# Antibody Fv designs against a Roseimicrobium cytochrome c domain

Target, from the Cytochrome C Planctomycete-type domain-containing protein of Roseimicrobium sp. ORNL1: MAPLNSYADVQALLDTFVANNNVPINLAPHRAFWKTMTYQEFITGNIPRVEDPDTGNPLKVLVVNDSKNSNLIMSLSGTPGTIFDPNTGSIGQMPPSGPFMDPADIARIADWIDRGCPNN

Starting Fv: VH: EVQLLESGGGLVQPGGSLRLSCAASGFTVGSYKMSWVRQAPGKGLEWVSAITGNGRSIYYADSVKGRFTISRDNSKNTLYLQMNSLRAEDTAVYYCVKHPKIFFGSSDGDKDSWGRGTTVTVSS VL: QSVLTQPPSVSEAPGQRVTIACSGSSSNIGSKMVSWYQQLPGKAPTLLIYYTSFRPSGVSDRFSGSKSGTSASLAISGLQSEDEADYYCAAYDSSLDGWVFGGGTKVTVL

The site consists of helical L27 and loop residues at 28–30, 49–56, 81 and 87–96. It offers nonpolar surface, exposed backbone and the acidic E51 and D54. Binder residues are labelled VH or VL, unlabelled residues are the target's, and numbering is sequential along each chain. Every structure and binding outcome here comes from computation, not experiment.

Each design is compared with the working design, the best so far, which is initially the starting Fv.

1. VH S31->M + VL Y92->E. Predicted affinity decreases sharply, and no reliable pose emerges. VH S31 hydrogen-bonds to the N87 backbone, which methionine's side chain cannot do. VL Y92 rests on T55 and G56, where glutamate would put a negative charge near D54. Either edit could be responsible.

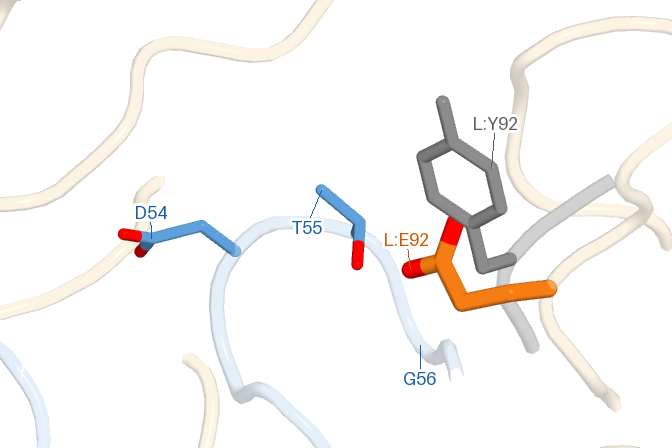
VL Y92->E beside target D54, T55 and G56, with the old side chain gray, the new one orange and the target blue. These views use one predicted model apiece and draw its polar contacts as dashes; the text counts only contacts that most of the models share.

2. VH G30->P + VH Y59->N + VL F54->W. Predicted affinity is essentially unchanged. The larger VL W54 adds A28 to its packing on L27 and P29, and VH K33 gains a salt bridge to D54. However, VH N59 loses the tyrosine's bond to the D54 backbone, while VH P30 stays peripheral. Gains and losses may cancel, and the edits are not kept.

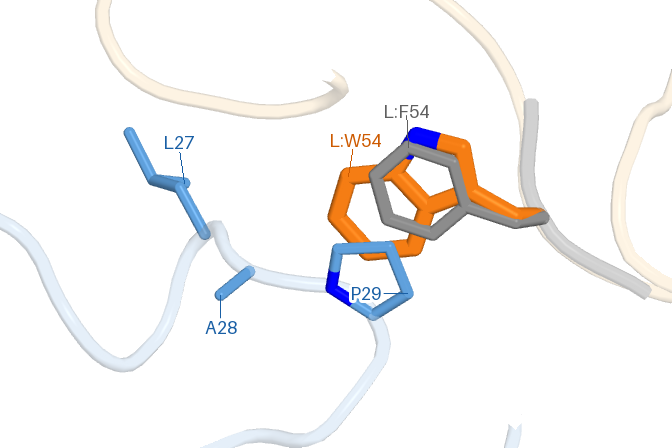
VL F54->W with target L27, A28 and P29.

3. VH G30->S + VL K32->H. Predicted affinity increases, making this the working design. VL H32 keeps the lysine's packing and backbone hydrogen bond at G56, and VH S30 still only grazes N87 and T88. Elsewhere, VH F104 picks up P24. Contacts at the edited positions do not explain the gain.

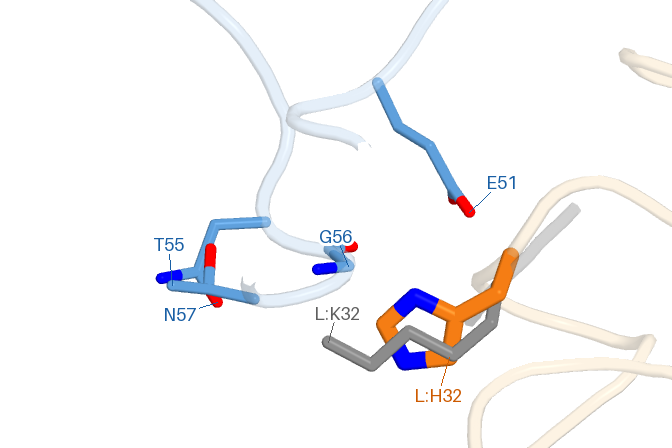
VL K32->H with target E51, T55, G56 and N57.

4. VH S30->Q + VH T52->N + VH F104->L. Predicted affinity increases again, and all three edits carry forward. VH N52 retains the threonine's packing on D54 and adds a hydrogen bond, a plausible benefit of placing an amide beside a carboxylate. VL W99 gains packing on T55, while VH Y59 loses its bond to D54. VH Q30 remains marginal. VH L104 makes no persistent contact, whereas the phenylalanine covered a broad patch including P24, L27 and P96, so that coverage appears dispensable.

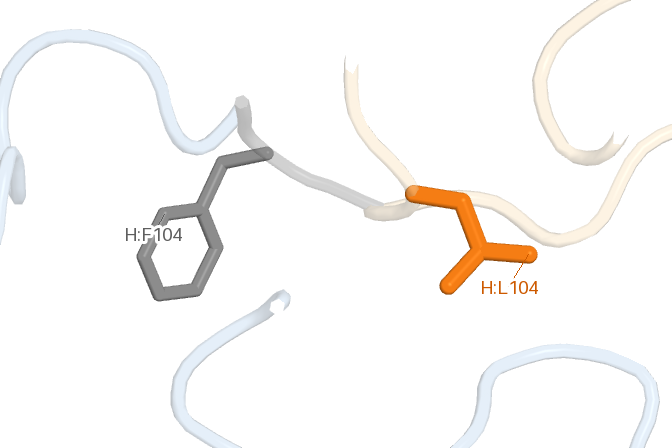
VH F104->L, with the old binder laid onto the new pose and no target residue close enough to draw.

5. VH N52->K + VH K101->R. The result is a large decrease in predicted affinity. VH K52 trades the hydrogen bond to D54 for a salt bridge. VH R101 adds D85 to the lysine's backbone partners, P86 and G89, but stops packing on S90, and VH I102 loses I91. The longer side chains may disturb the fit despite their new polar contacts.

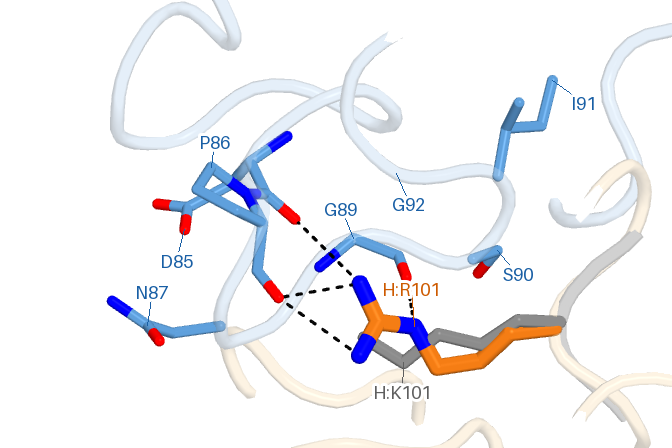
VH K101->R with target D85, P86, N87 and G89–G92.

6. VH P100->F + VH I102->T + VL Y92->V. Predicted affinity decreases steeply, leaving no dependable pose. VH P100 only brushes S90, but its rigidity may shape CDR-H3. The other edits shrink side chains that pack on the target, VH I102 on I91 and VL Y92 on T55 and G56. Their effects cannot be separated.

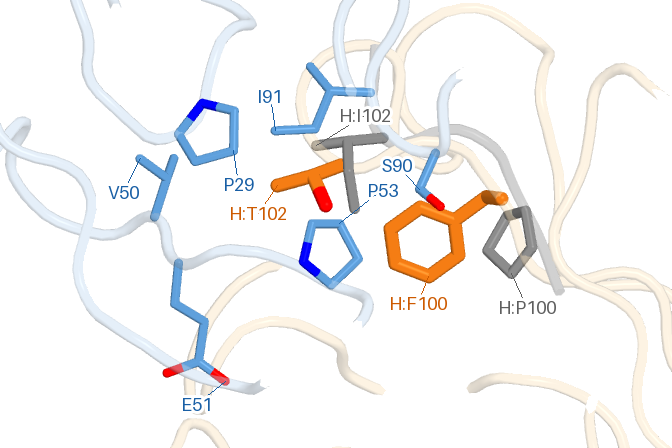
VH I102->T and VH P100->F with target P29, V50, E51, P53, S90 and I91.

7. VH F103->A + VL Y51->I. Predicted affinity holds about level, and the working design stays. VH A103 gives up P29 and H30 but keeps I91 and P96, adding a backbone-to-backbone bond with I91. VL I51 keeps P29 and gains R49, losing V50 and E51. VH L104 now reaches P96. The new contacts may compensate for removing both rings.

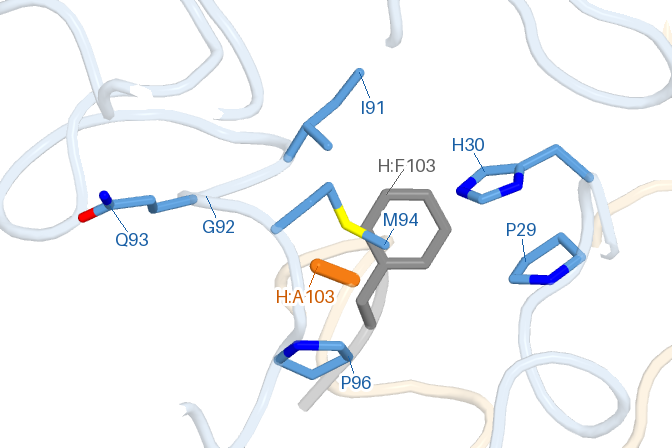
VH F103->A with target P29, H30, I91–M94 and P96.

8. VH P100->G + VH G105->D + VL F54->K. A large decrease in predicted affinity follows, with no trustworthy pose. Neither VH position makes much contact, but removing a proline and moving a glycine could alter CDR-H3's shape. VL K54 also replaces the ring lying on P29 with a charged side chain, probably a poor match for that nonpolar surface.

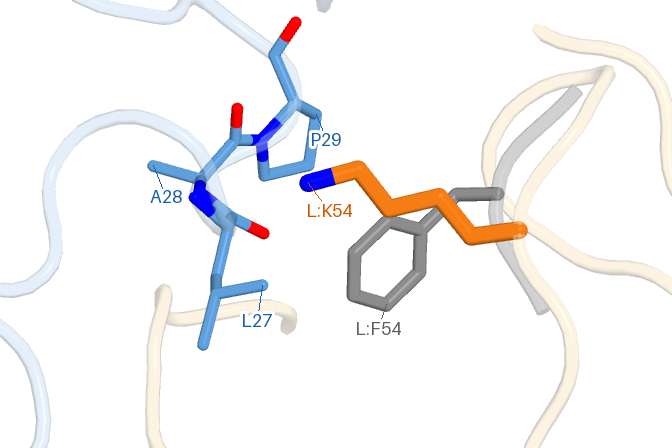
VL F54->K near target L27, A28 and P29, with the variant laid onto the earlier design's pose.

9. VH K101->R + VH I102->K + VL S53->A. Predicted affinity decreases. VH R101 reproduces the lysine's contacts, and VL position 53 stays off the target. VH K102 keeps the backbone bond to S90 but shifts its packing from I91 to P53. A charge may be costly between these nonpolar residues, although the arginine, shared with design 5, is also suspect.

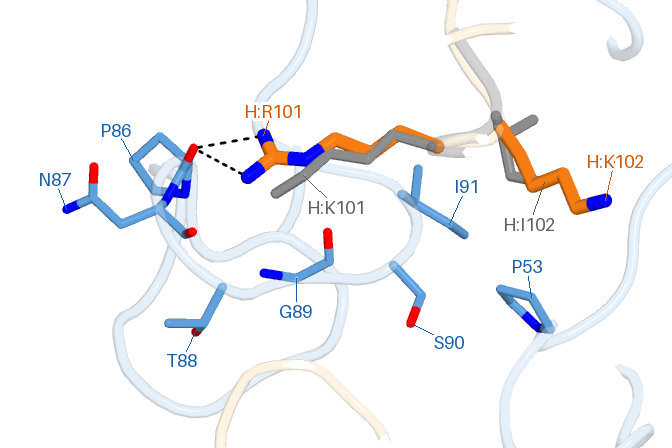
VH K101->R and VH I102->K with target P53 and P86–I91.

10. VH G105->D + VL Y51->Q. This pair decreases predicted affinity. VL Q51 preserves the tyrosine's bond to the E51 backbone but loses all its packing on P29, V50 and E51. Alongside design 7, this suggests that nonpolar contact matters more here than the bond. VH D105 has no lasting target contact but could affect its loop.

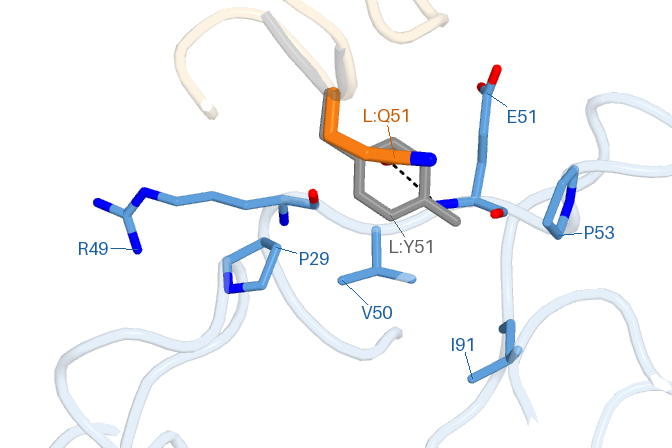
VL Y51->Q with target P29, R49–E51, P53 and I91.

11. VH F103->N + VL H32->K. Predicted affinity decreases here too. VH N103 bonds to the I91 backbone and loses P29 and H30, much as alanine did, but brings a polar amide into a largely nonpolar patch. VL K32 keeps the G56 bond yet lacks the one histidine makes to E51 in the working design. Both changes could contribute.

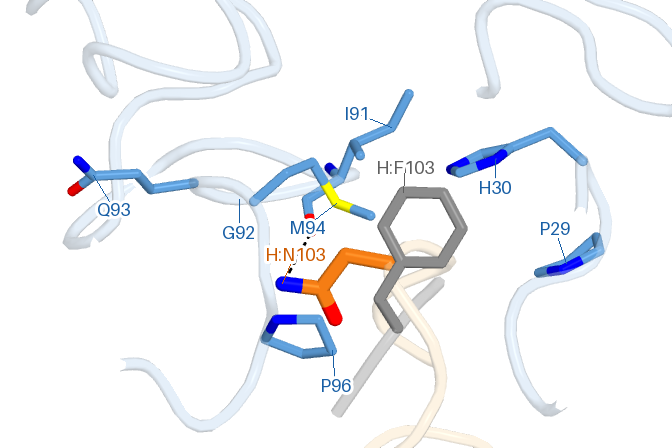
VH F103->N with target P29, H30, I91–M94 and P96.

12. VH S31->K + VH F103->P + VL W99->S. The combination decreases predicted affinity. VH K31 loses the serine's bond to N87, and VL S99 is too small to retain the tryptophan's packing on D54 and T55. VH P103 keeps P29 and I91, exchanging H30 and P96 for M94. A new bond from VL Y92 to the T55 backbone apparently cannot offset the losses.

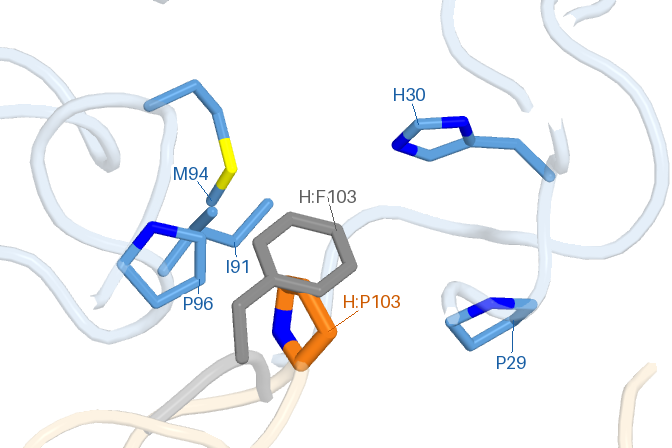
VH F103->P with target P29, H30, I91, M94 and P96.

13. VH K33->S + VH G105->Y + VL Y51->W. Predicted affinity decreases. VL W51 keeps the tyrosine's contacts and adds I91, while VH Y105 newly packs on P24, L27 and P96. However, VH I102 loses I91, and VH S33 swaps the lysine's bond to the P53 backbone for one to D54. Crowding, or losing a positive charge near D54, may outweigh the added surface.

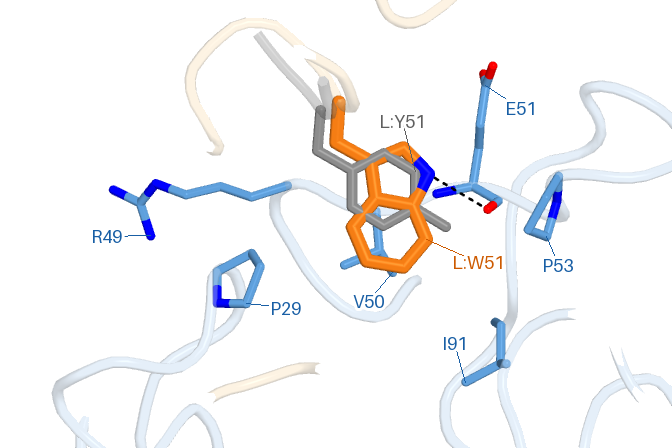
VL Y51->W with target P29, R49–E51, P53 and I91.

14. VL H32->K + VL M33->F + VL Y92->R. Predicted affinity decreases greatly. VL K32 again lacks the E51 bond, though it reaches N57. VL F33 retains the methionine's contacts with R49–E51. VL R92 still packs on T55 and G56 and adds a bond to the T55 backbone, while VL W99 loses T55. These modest shifts do not account for so large a drop.

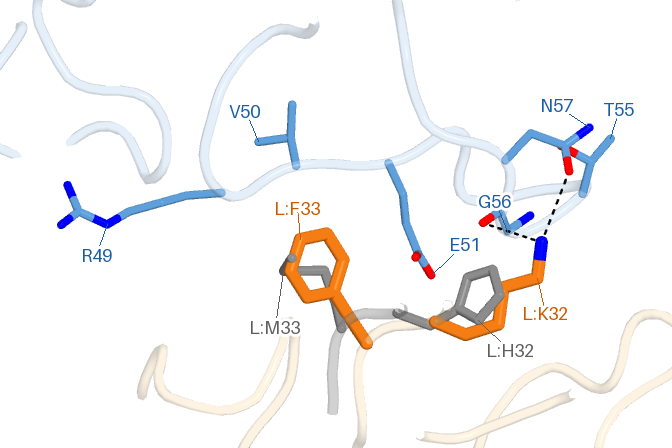
VL M33->F and VL H32->K with target R49–E51 and T55–N57.

15. VH S57->T + VH I102->F + VL M33->L. Predicted affinity increases, and the edits are kept. VH F102 preserves the backbone bond to S90 and packs on P53 in place of I91. Lysine made the same switch in design 9, so an uncharged ring may suit this proline better. VH T57 packs on D54 without the serine's backbone bond, and VL L33 matches the methionine's contacts. No edit can be credited alone.

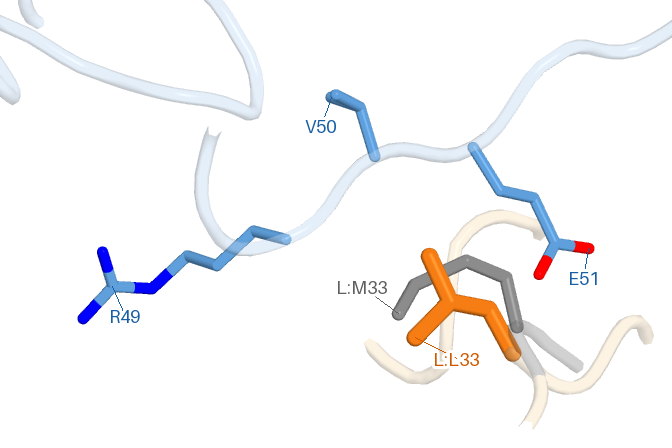
VL M33->L with target R49, V50 and E51.

Design 15 is the best overall, with a confidently modelled interface and a large increase in predicted affinity over the start. It carries VH G30->Q + T52->N + S57->T + I102->F + F104->L and VL K32->H + M33->L.

Final Fv: VH: EVQLLESGGGLVQPGGSLRLSCAASGFTVQSYKMSWVRQAPGKGLEWVSAINGNGRTIYYADSVKGRFTISRDNSKNTLYLQMNSLRAEDTAVYYCVKHPKFFLGSSDGDKDSWGRGTTVTVSS VL: QSVLTQPPSVSEAPGQRVTIACSGSSSNIGSHLVSWYQQLPGKAPTLLIYYTSFRPSGVSDRFSGSKSGTSASLAISGLQSEDEADYYCAAYDSSLDGWVFGGGTKVTVL

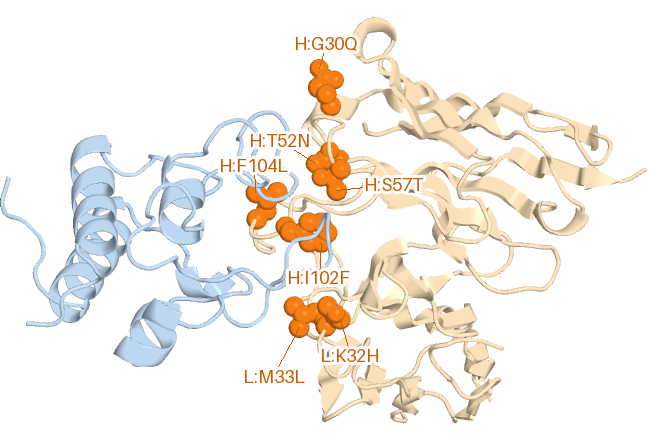
The final complex, with the target pale blue, the binder pale orange and side chains that differ from the start as orange spheres.

Since every design combines edits, preferences at single positions remain inferences. The predictions favor nonpolar side chains across the P29, V50, P53, I91 and P96 surface: VH F102, F103 and L104, with VL L33, Y51 and F54. Smaller nonpolar residues are tolerated as a pair at VH 103 and VL 51. Around D54–G56, the predictions favor aromatic packing from VL Y92 and W99.

The acidic residues appear well served by compact hydrogen-bonding partners, VH N52 for D54 and VL H32 for E51. VH S31, K33, N54 and K101 bond to the target backbone at N87, P53, G81 and G89, respectively.

The predictions argue against replacing VL Y92, VH S31, VH P100 or VH G105, and against arginine at VH 101. They also disfavor polar side chains on the nonpolar surface, and lysine at VH 52 or VL 32 despite the nearby acids.